User: The target is a glutathione-dependent peroxiredoxin from Alphaproteobacteria. How does this 82-residue minibinder sit on it?

Starting design: SEQKRYQRNLKRLFEIFEEVLEEYKEKYGKDNLDFEDILKDFKERVKEKFSDEDLELLEKQFKNNDDYAIMMADFEEKFEKR

Target: MKISVGDTLPNATFQSMGDDGPVAHDIKDLTAGKKIVIFGLPGAYTNTCSTAHMPSFVRNAETIRANGVDAIYCLAVNDVHVMKSWAKDMGADVAQIGMLSDSDGSYTKEIGFDFTLPAVGFIGRSQRYSMIIENGVITSLNEEIERTTCDISGGETILDQL

Folding the sequences together gives this model.
Amino acid sequence: MKISVGDTLPNATFQSMGDDGPVAHDIKDLTAGKKIVIFGLPGAYTNTCSTAHMPSFVRNAETIRANGVDAIYCLAVNDVHVMKSWAKDMGADVAQIGMLSDSDGSYTKEIGFDFTLPAVGFIGRSQRYSMIIENGVITSLNEEIERTTCDISGGETILDQL
Amino acid sequence: SEQKRYQRNLKRLFEIFEEVLEEYKEKYGKDNLDFEDILKDFKERVKEKFSDEDLELLEKQFKNNDDYAIMMADFEEKFEKR
Repeated sequence: MKISVGDTLPNATFQSMGDDGPVAHDIKDLTAGKKIVIFGLPGAYTNTCSTAHMPSFVRNAETIRANGVDAIYCLAVNDVHVMKSWAKDMGADVAQIGMLSDSDGSYTKEIGFDFTLPAVGFIGRSQRYSMIIENGVITSLNEEIERTTCDISGGETILDQL
Repeated sequence: SEQKRYQRNLKRLFEIFEEVLEEYKEKYGKDNLDFEDILKDFKERVKEKFSDEDLELLEKQFKNNDDYAIMMADFEEKFEKR
């Protein structure tokens, strides 16, 4: 069932790579009593993700948090090692953007944002979006129509909605 | 910047494809369309509407990423769902 504005995010546990190995993140812990931003994308190191989507959040991260956002997370269908390496390469770690790995794509499928394009090797990958979540409830959701463009889901759009 | 220009050009490519697809549906009906005919017209319009500089930027980028292949798969999907 595809999520929409007004829905509570389904529960899940994500992994990230911490200094001392993998760290688990429970959706309810990330969201309880908090205002957060999650942006999702097809994957680390892919072109638009690296040239437009992640950079828009890196450059806006401090301003987004200054406008009452407790944390900013990137969610992708990649393992924790790829996500950690990509975060470093993009400056997302310095920008304090949390990296959440949906490594088997099961959460992305559950929330209805999965797509598959076998010809280019994308199996169960995430479409591009961004959303604001207040106490677990989606209050803004910006879904891209085209897979190669970042038009309405970037950091500037999130800022305009805060 | 070169990346902002590239992103605008990608968006324009999708817009042109939609225009061609909608015109063909209006002219011929959705069940009488050939994807290759639509692609041929699309490519002709791109050559007419884009400057040589924009075409060179698109070609340069497409040689170094997957965006062309992803775009073609998206066009095929849009055609199949017409």

Reply: All structures and binding outcomes here are computed, not measured. On binder helix 1, Gln7, Leu10, Lys11 and Phe14 line the target's loop from Glu146 to Asp151. On helix 4, Ile70 and Ala73 cover a hydrophobic patch formed by target Leu117, Val120 and Phe122, while Asp74 and Glu77 form salt bridges with target Arg147.

User: The first trial is p.Asp67Gln + p.Glu77Asp. Binder Asp67 hydrogen-bonds to target Asn47 and touches Thr148; binder Glu77 pairs with target Arg147. What happens to binding?

Reply: Essentially no effect is predicted, so the start remains the running best. Gln67 rests against target Asn47 and hydrogen-bonds to Thr48, while the shorter Asp77 trades the salt bridge for contact with target Leu117. Gains and losses may cancel.

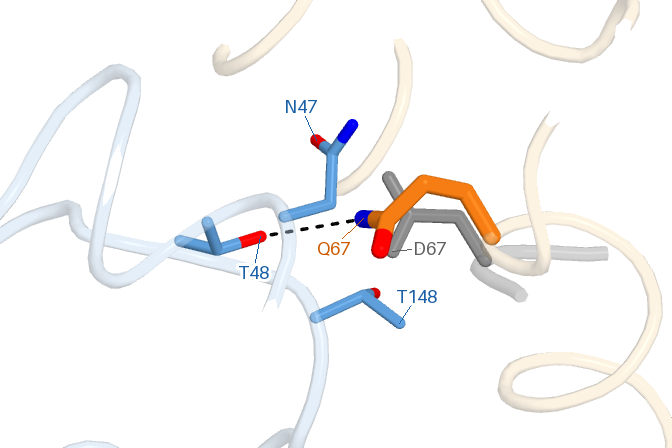
The p.Asp67Gln edit, with the old side chain gray, the new one orange, and target Asn47, Thr48 and Thr148 blue. Each close-up shows one of several predicted models, with close polar atoms joined by dashes; the discussion ignores those that don't recur across predictions.

User: Binder Gln3 hydrogen-bonds to target Thr51, and Lys11 forms a salt bridge with target Asp151. Is p.Gln3Glu + p.Lys11Asn better, worse or the same as the running best?

Reply: Worse, by prediction, and it is dropped. No reliable bound arrangement emerges. Losing the positive charge opposite target Asp151 may contribute, but the edits are not separated.

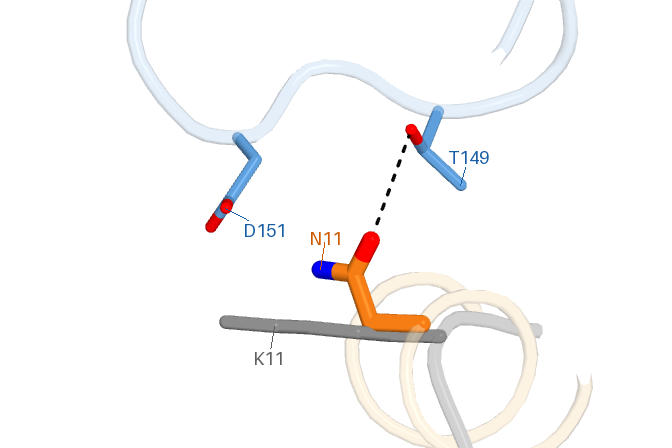
The p.Lys11Asn edit beside target Thr149 and Asp151.

User: Binder Gln7 touches target Ala52 and Thr149 and hydrogen-bonds to the backbone of Thr148 and Cys150. Does p.Gln7Leu + p.Lys11Arg, which also changes target Asp151's partner, improve binding?

Reply: No, it is a predicted regression, with the binder's placement uncertain. Arginine keeps the charge, but leucine's side chain cannot hydrogen-bond, which is one possible cause.

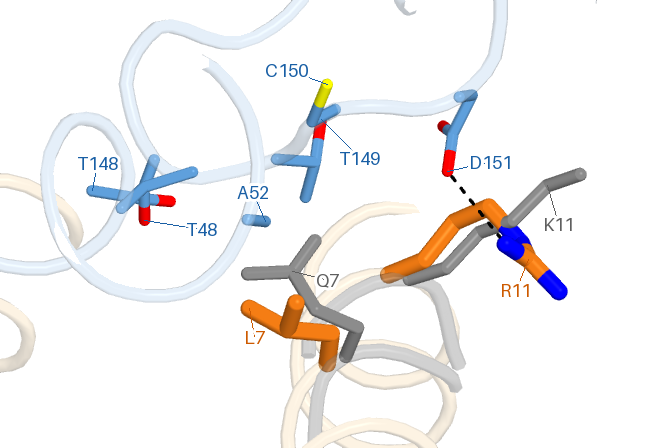
The p.Gln7Leu + p.Lys11Arg edits near target Ala52, Thr148, Cys150 and Asp151.

User: Binder Tyr6 grazes target Asn47, the hydrogen-bond partner of binder Asp67. Will the target be bound less tightly after p.Tyr6Ala + p.Asp67Ser?

Reply: Yes, far less tightly in the prediction. The complex is too uncertain to assign contacts, though shrinking both side chains may leave target Asn47 poorly supported.

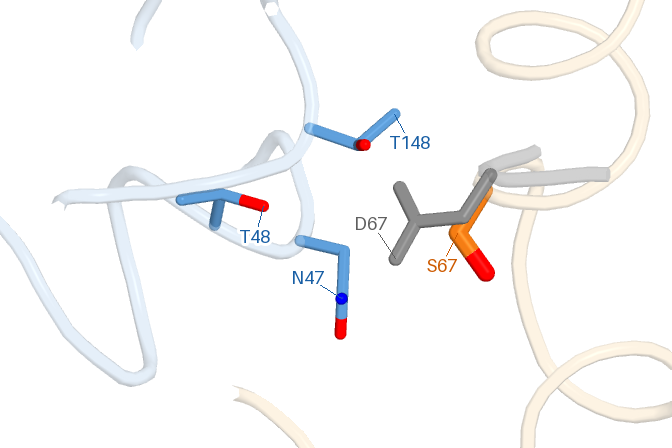
The p.Asp67Ser edit with target Asn47, Thr48 and Thr148.

User: With p.Asp67Tyr + p.Glu77Thr, the partners of target Asn47 and Arg147 change again. Is it fair to say this outperforms the running best?

Reply: No, it is predicted to underperform badly, and the start stands. There is no dependable pose to inspect. Tyrosine may be too bulky where glutamine fits, and threonine cannot form a salt bridge.

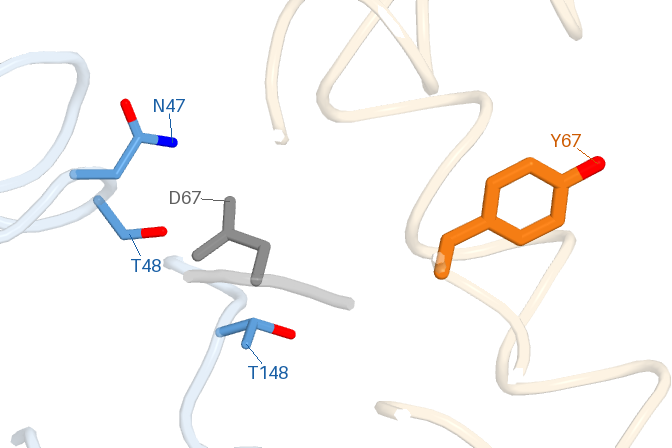
The p.Asp67Tyr edit, overlaid on the earlier design's pose, with target Asn47, Thr48 and Thr148.

User: Next is p.Phe14Tyr + p.Asp66Glu + p.Ala69Glu. Phe14 lies against target Glu146 and Thr149, Asp66 has no lasting contact, and Ala69 skims target Val120. The effect on binding?

Reply: A large predicted improvement, making this the running best. Tyr14 stays against target Glu146 and adds a hydrogen bond to Thr148. Glu66 reaches target Thr46 and Asn47, hydrogen-bonding to the latter's backbone, and Glu69 settles against target Val120. Binder Asp74 also gains a bond to the backbone of target Arg147, while Lys78 loses its salt bridge to target Glu146. The added hydroxyl and longer reach plausibly help, though no edit can take sole credit.

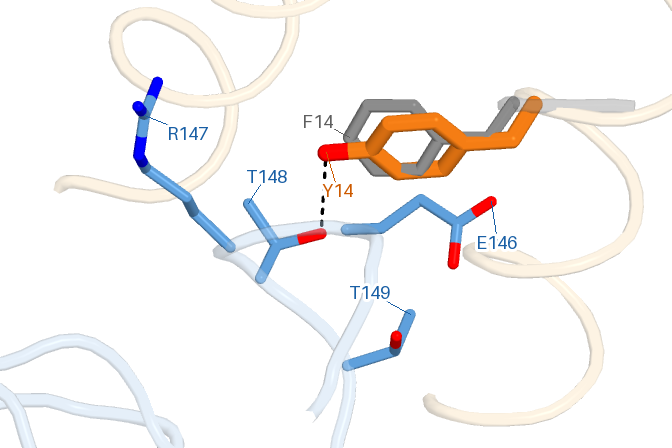
The p.Phe14Tyr edit beside target Glu146, Arg147, Thr148 and Thr149.

User: Binder Leu10 now rests on target Thr148 and Thr149. How does p.Leu10Asn + p.Tyr14Phe + p.Glu66Gln, replacing it and both new hydrogen-bonding residues, compare with the running best?

Reply: Predicted binding is worse, so none is kept. Asn10 only brushes those threonines, Phe14 lacks the bond to target Thr148, and Gln66 leaves target Thr46 and Asn47 for Val120. Any of these losses could matter.

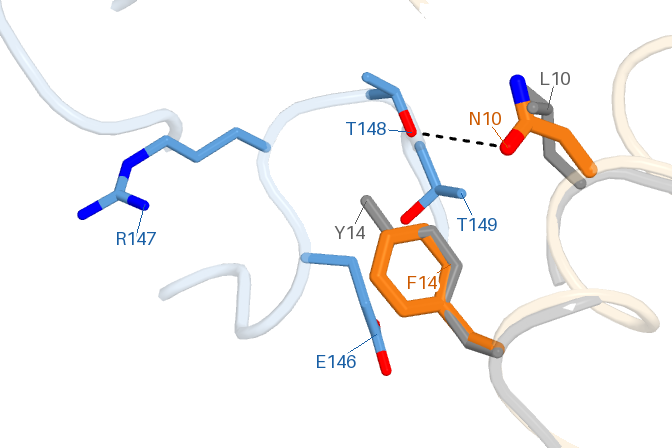
The p.Leu10Asn + p.Tyr14Phe edits along the target loop from Glu146 to Thr149.

User: Binder Gln3 still bonds to target Thr51, while binder Glu18 has no regular target partner. Does p.Gln3Pro + p.Glu18Asp represent an improvement?

Reply: Yes, a predicted improvement, and it becomes the running best. Pro3 gives up the hydrogen bond, and Asp18 sits near the like-charged target Glu146, although binder Lys78 regains its salt bridge there. These mixed contacts do not clearly explain the gain.

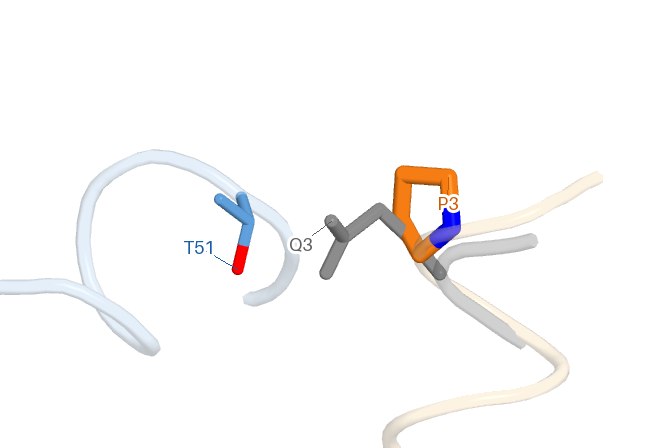
The p.Gln3Pro edit next to target Thr51.

User: Binder Gln7 now bonds to target Thr48 as well as the loop backbone, and Ile70 nestles among target Leu117, Val120, Phe122, Arg147 and Thr148. Will binding be looser after p.Gln7Leu + p.Ile70Tyr?

Reply: Yes, it is modelled as far looser. Leu7 makes no sustained contact, and binder Lys11 and Tyr14 lose some packing. Tyr70 stays in the patch, exchanging target Val120 for Phe115. Helix 1 probably loses an anchor, though the larger ring may also contribute.

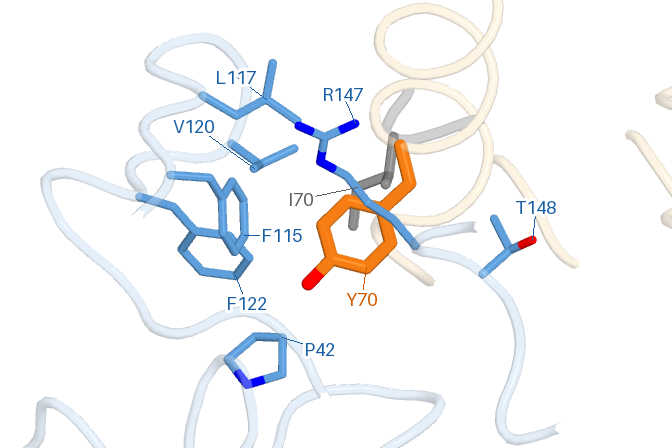
The p.Ile70Tyr edit among target Phe115, Leu117, Val120, Phe122 and Arg147.

User: Would p.Gln7Met + p.Leu10Ile outperform the running best? It replaces that same glutamine and the leucine lying on target Thr148 and Thr149.

Reply: No, its computed binding falls far short. Met7 touches target Thr149 without any of glutamine's hydrogen bonds, and Ile10 hardly reaches the threonines. Lost polar contacts and isoleucine's different branching may both loosen the fit.

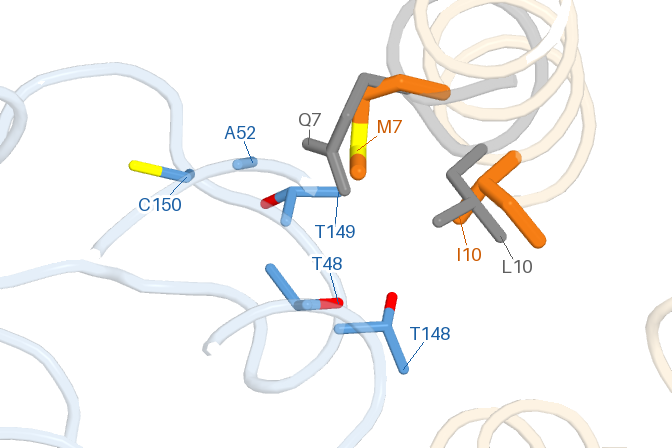
The p.Gln7Met + p.Leu10Ile edits near target Thr48, Thr148, Thr149 and Cys150.

User: Then p.Gln7Leu + p.Lys11Phe + p.Ile70Trp changes the residues facing the target's loop backbone, Asp151 and hydrophobic patch. And binding?

Reply: Greatly impaired, the predictions say, with no trustworthy placement. The hydrogen bonds from position 7 and the salt bridge from 11 become impossible, and tryptophan may crowd the patch.

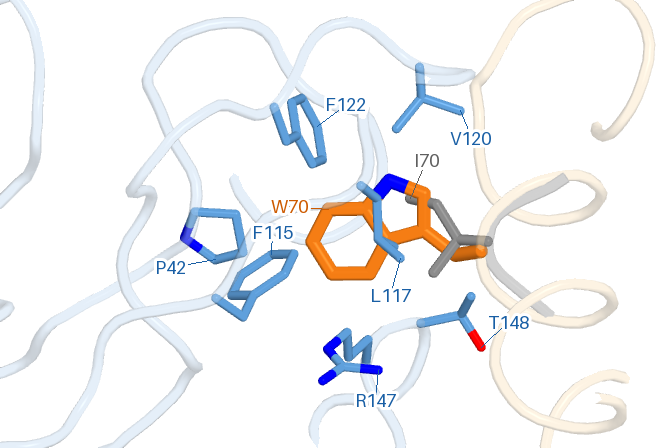
The p.Ile70Trp edit, overlaid on the earlier design's pose, among target Phe115, Leu117, Val120 and Phe122.

User: Binder Glu44 has no persistent target contact, and Met71 just brushes target Thr148. Is p.Glu44Lys + p.Met71Leu better, worse or the same?

Reply: Better in the prediction, so both edits join the running best. Neither residue gains a contact, but binder Tyr14 adds a hydrogen bond to the backbone of target Thr148. The benefit may be indirect, perhaps through how the helices settle.

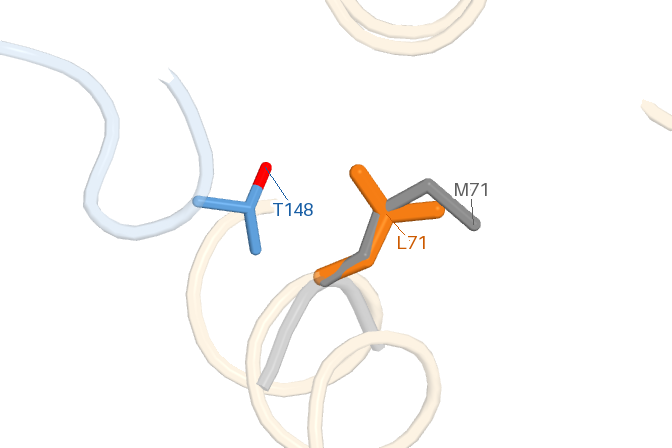
The p.Met71Leu edit near target Thr148.

User: Does p.Glu15Arg + p.Phe79Trp + p.Glu80Ala improve binding? None of the old residues consistently touches the target.

Reply: No, expected binding is about level, and the running best stays. The replacements do not engage the target either, which probably explains it.

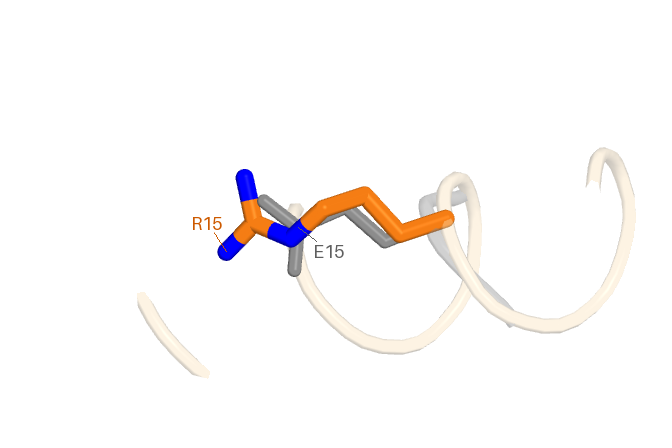
The p.Glu15Arg edit, with no target residue close enough to draw.

User: Binder Leu33, in a loop, and Leu39, on helix 2, also lack stable target contacts. Will the target be held less tightly after p.Leu33Ile + p.Leu39Met?

Reply: No, about as tightly by prediction, and neither edit is kept. Both remain outside the interface, where these conservative swaps seem to matter little.

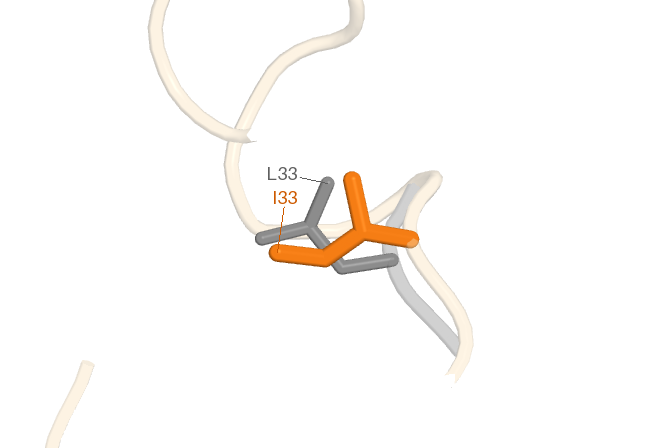
The p.Leu33Ile edit, with no target residue near enough to show.

User: In p.Gln7Asn + p.Gln61Arg, Gln7 is the residue bonding to target Thr48, Thr148 and Cys150, while Gln61, on helix 3, grazes target Asn47. Does this outperform the running best?

Reply: No, it is predicted to underperform by a wide margin. Asn7 only skims target Thr48, Thr51 and Ala52, and Arg61 makes glancing contact with target Asn47 and Thr51. Asparagine keeps the amide but is one carbon shorter, so it probably cannot reach the loop backbone. A cost from Arg61 remains possible.

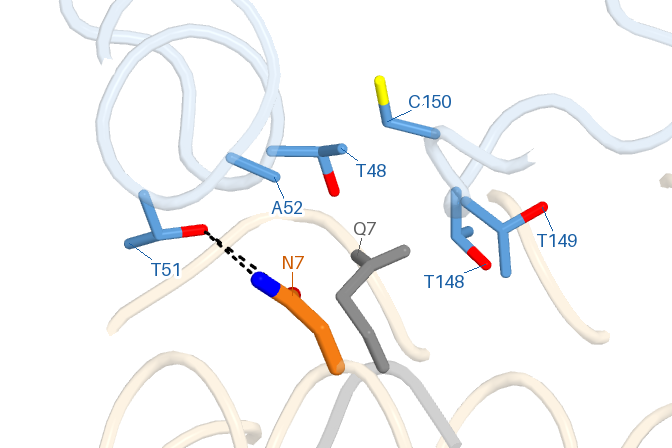
The p.Gln7Asn edit with target Thr48, Thr51, Ala52, Thr148 and Cys150.

User: Which design is best overall, and what does this target want?

Reply: The best carries p.Gln3Pro + p.Phe14Tyr + p.Glu18Asp + p.Glu44Lys + p.Asp66Glu + p.Ala69Glu + p.Met71Leu and is predicted to bind far better than the start.

Its sequence: SEPKRYQRNLKRLYEIFDEVLEEYKEKYGKDNLDFEDILKDFKKRVKEKFSDEDLELLEKQFKNNEDYEILMADFEEKFEKR

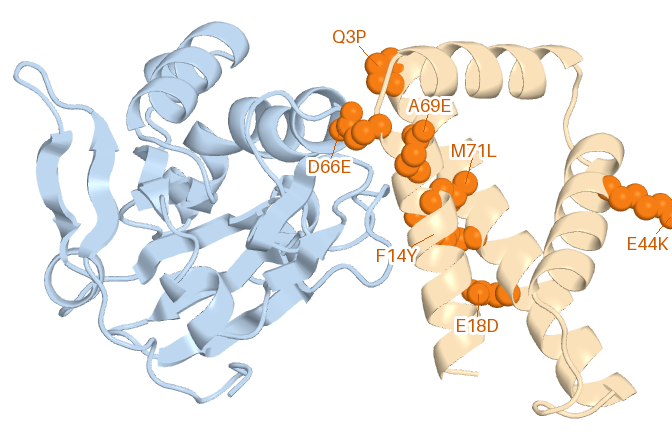
The final complex, with the target pale blue, the binder pale orange, and side chains that differ from the start as orange spheres.

On binder helix 1, the predictions favor glutamine at 7 to hydrogen-bond to the target's loop backbone, leucine at 10 against target Thr148 and Thr149, lysine at 11 opposite target Asp151, and tyrosine at 14 bonding to target Thr148.

On helix 4, they favor glutamates at 66 and 69 reaching target Asn47 and Val120, a medium-sized polar residue such as aspartate at 67, isoleucine at 70 in the hydrophobic patch, and acidic residues at 74 and 77 facing target Arg147.

They disfavor hydrophobic or shorter replacements for Gln7, serine or tyrosine at 67, and large aromatics at 70. Because the edits come in groups, each preference is an inference. The most consistent is to keep Gln7, since every variant lacking it is predicted to bind worse.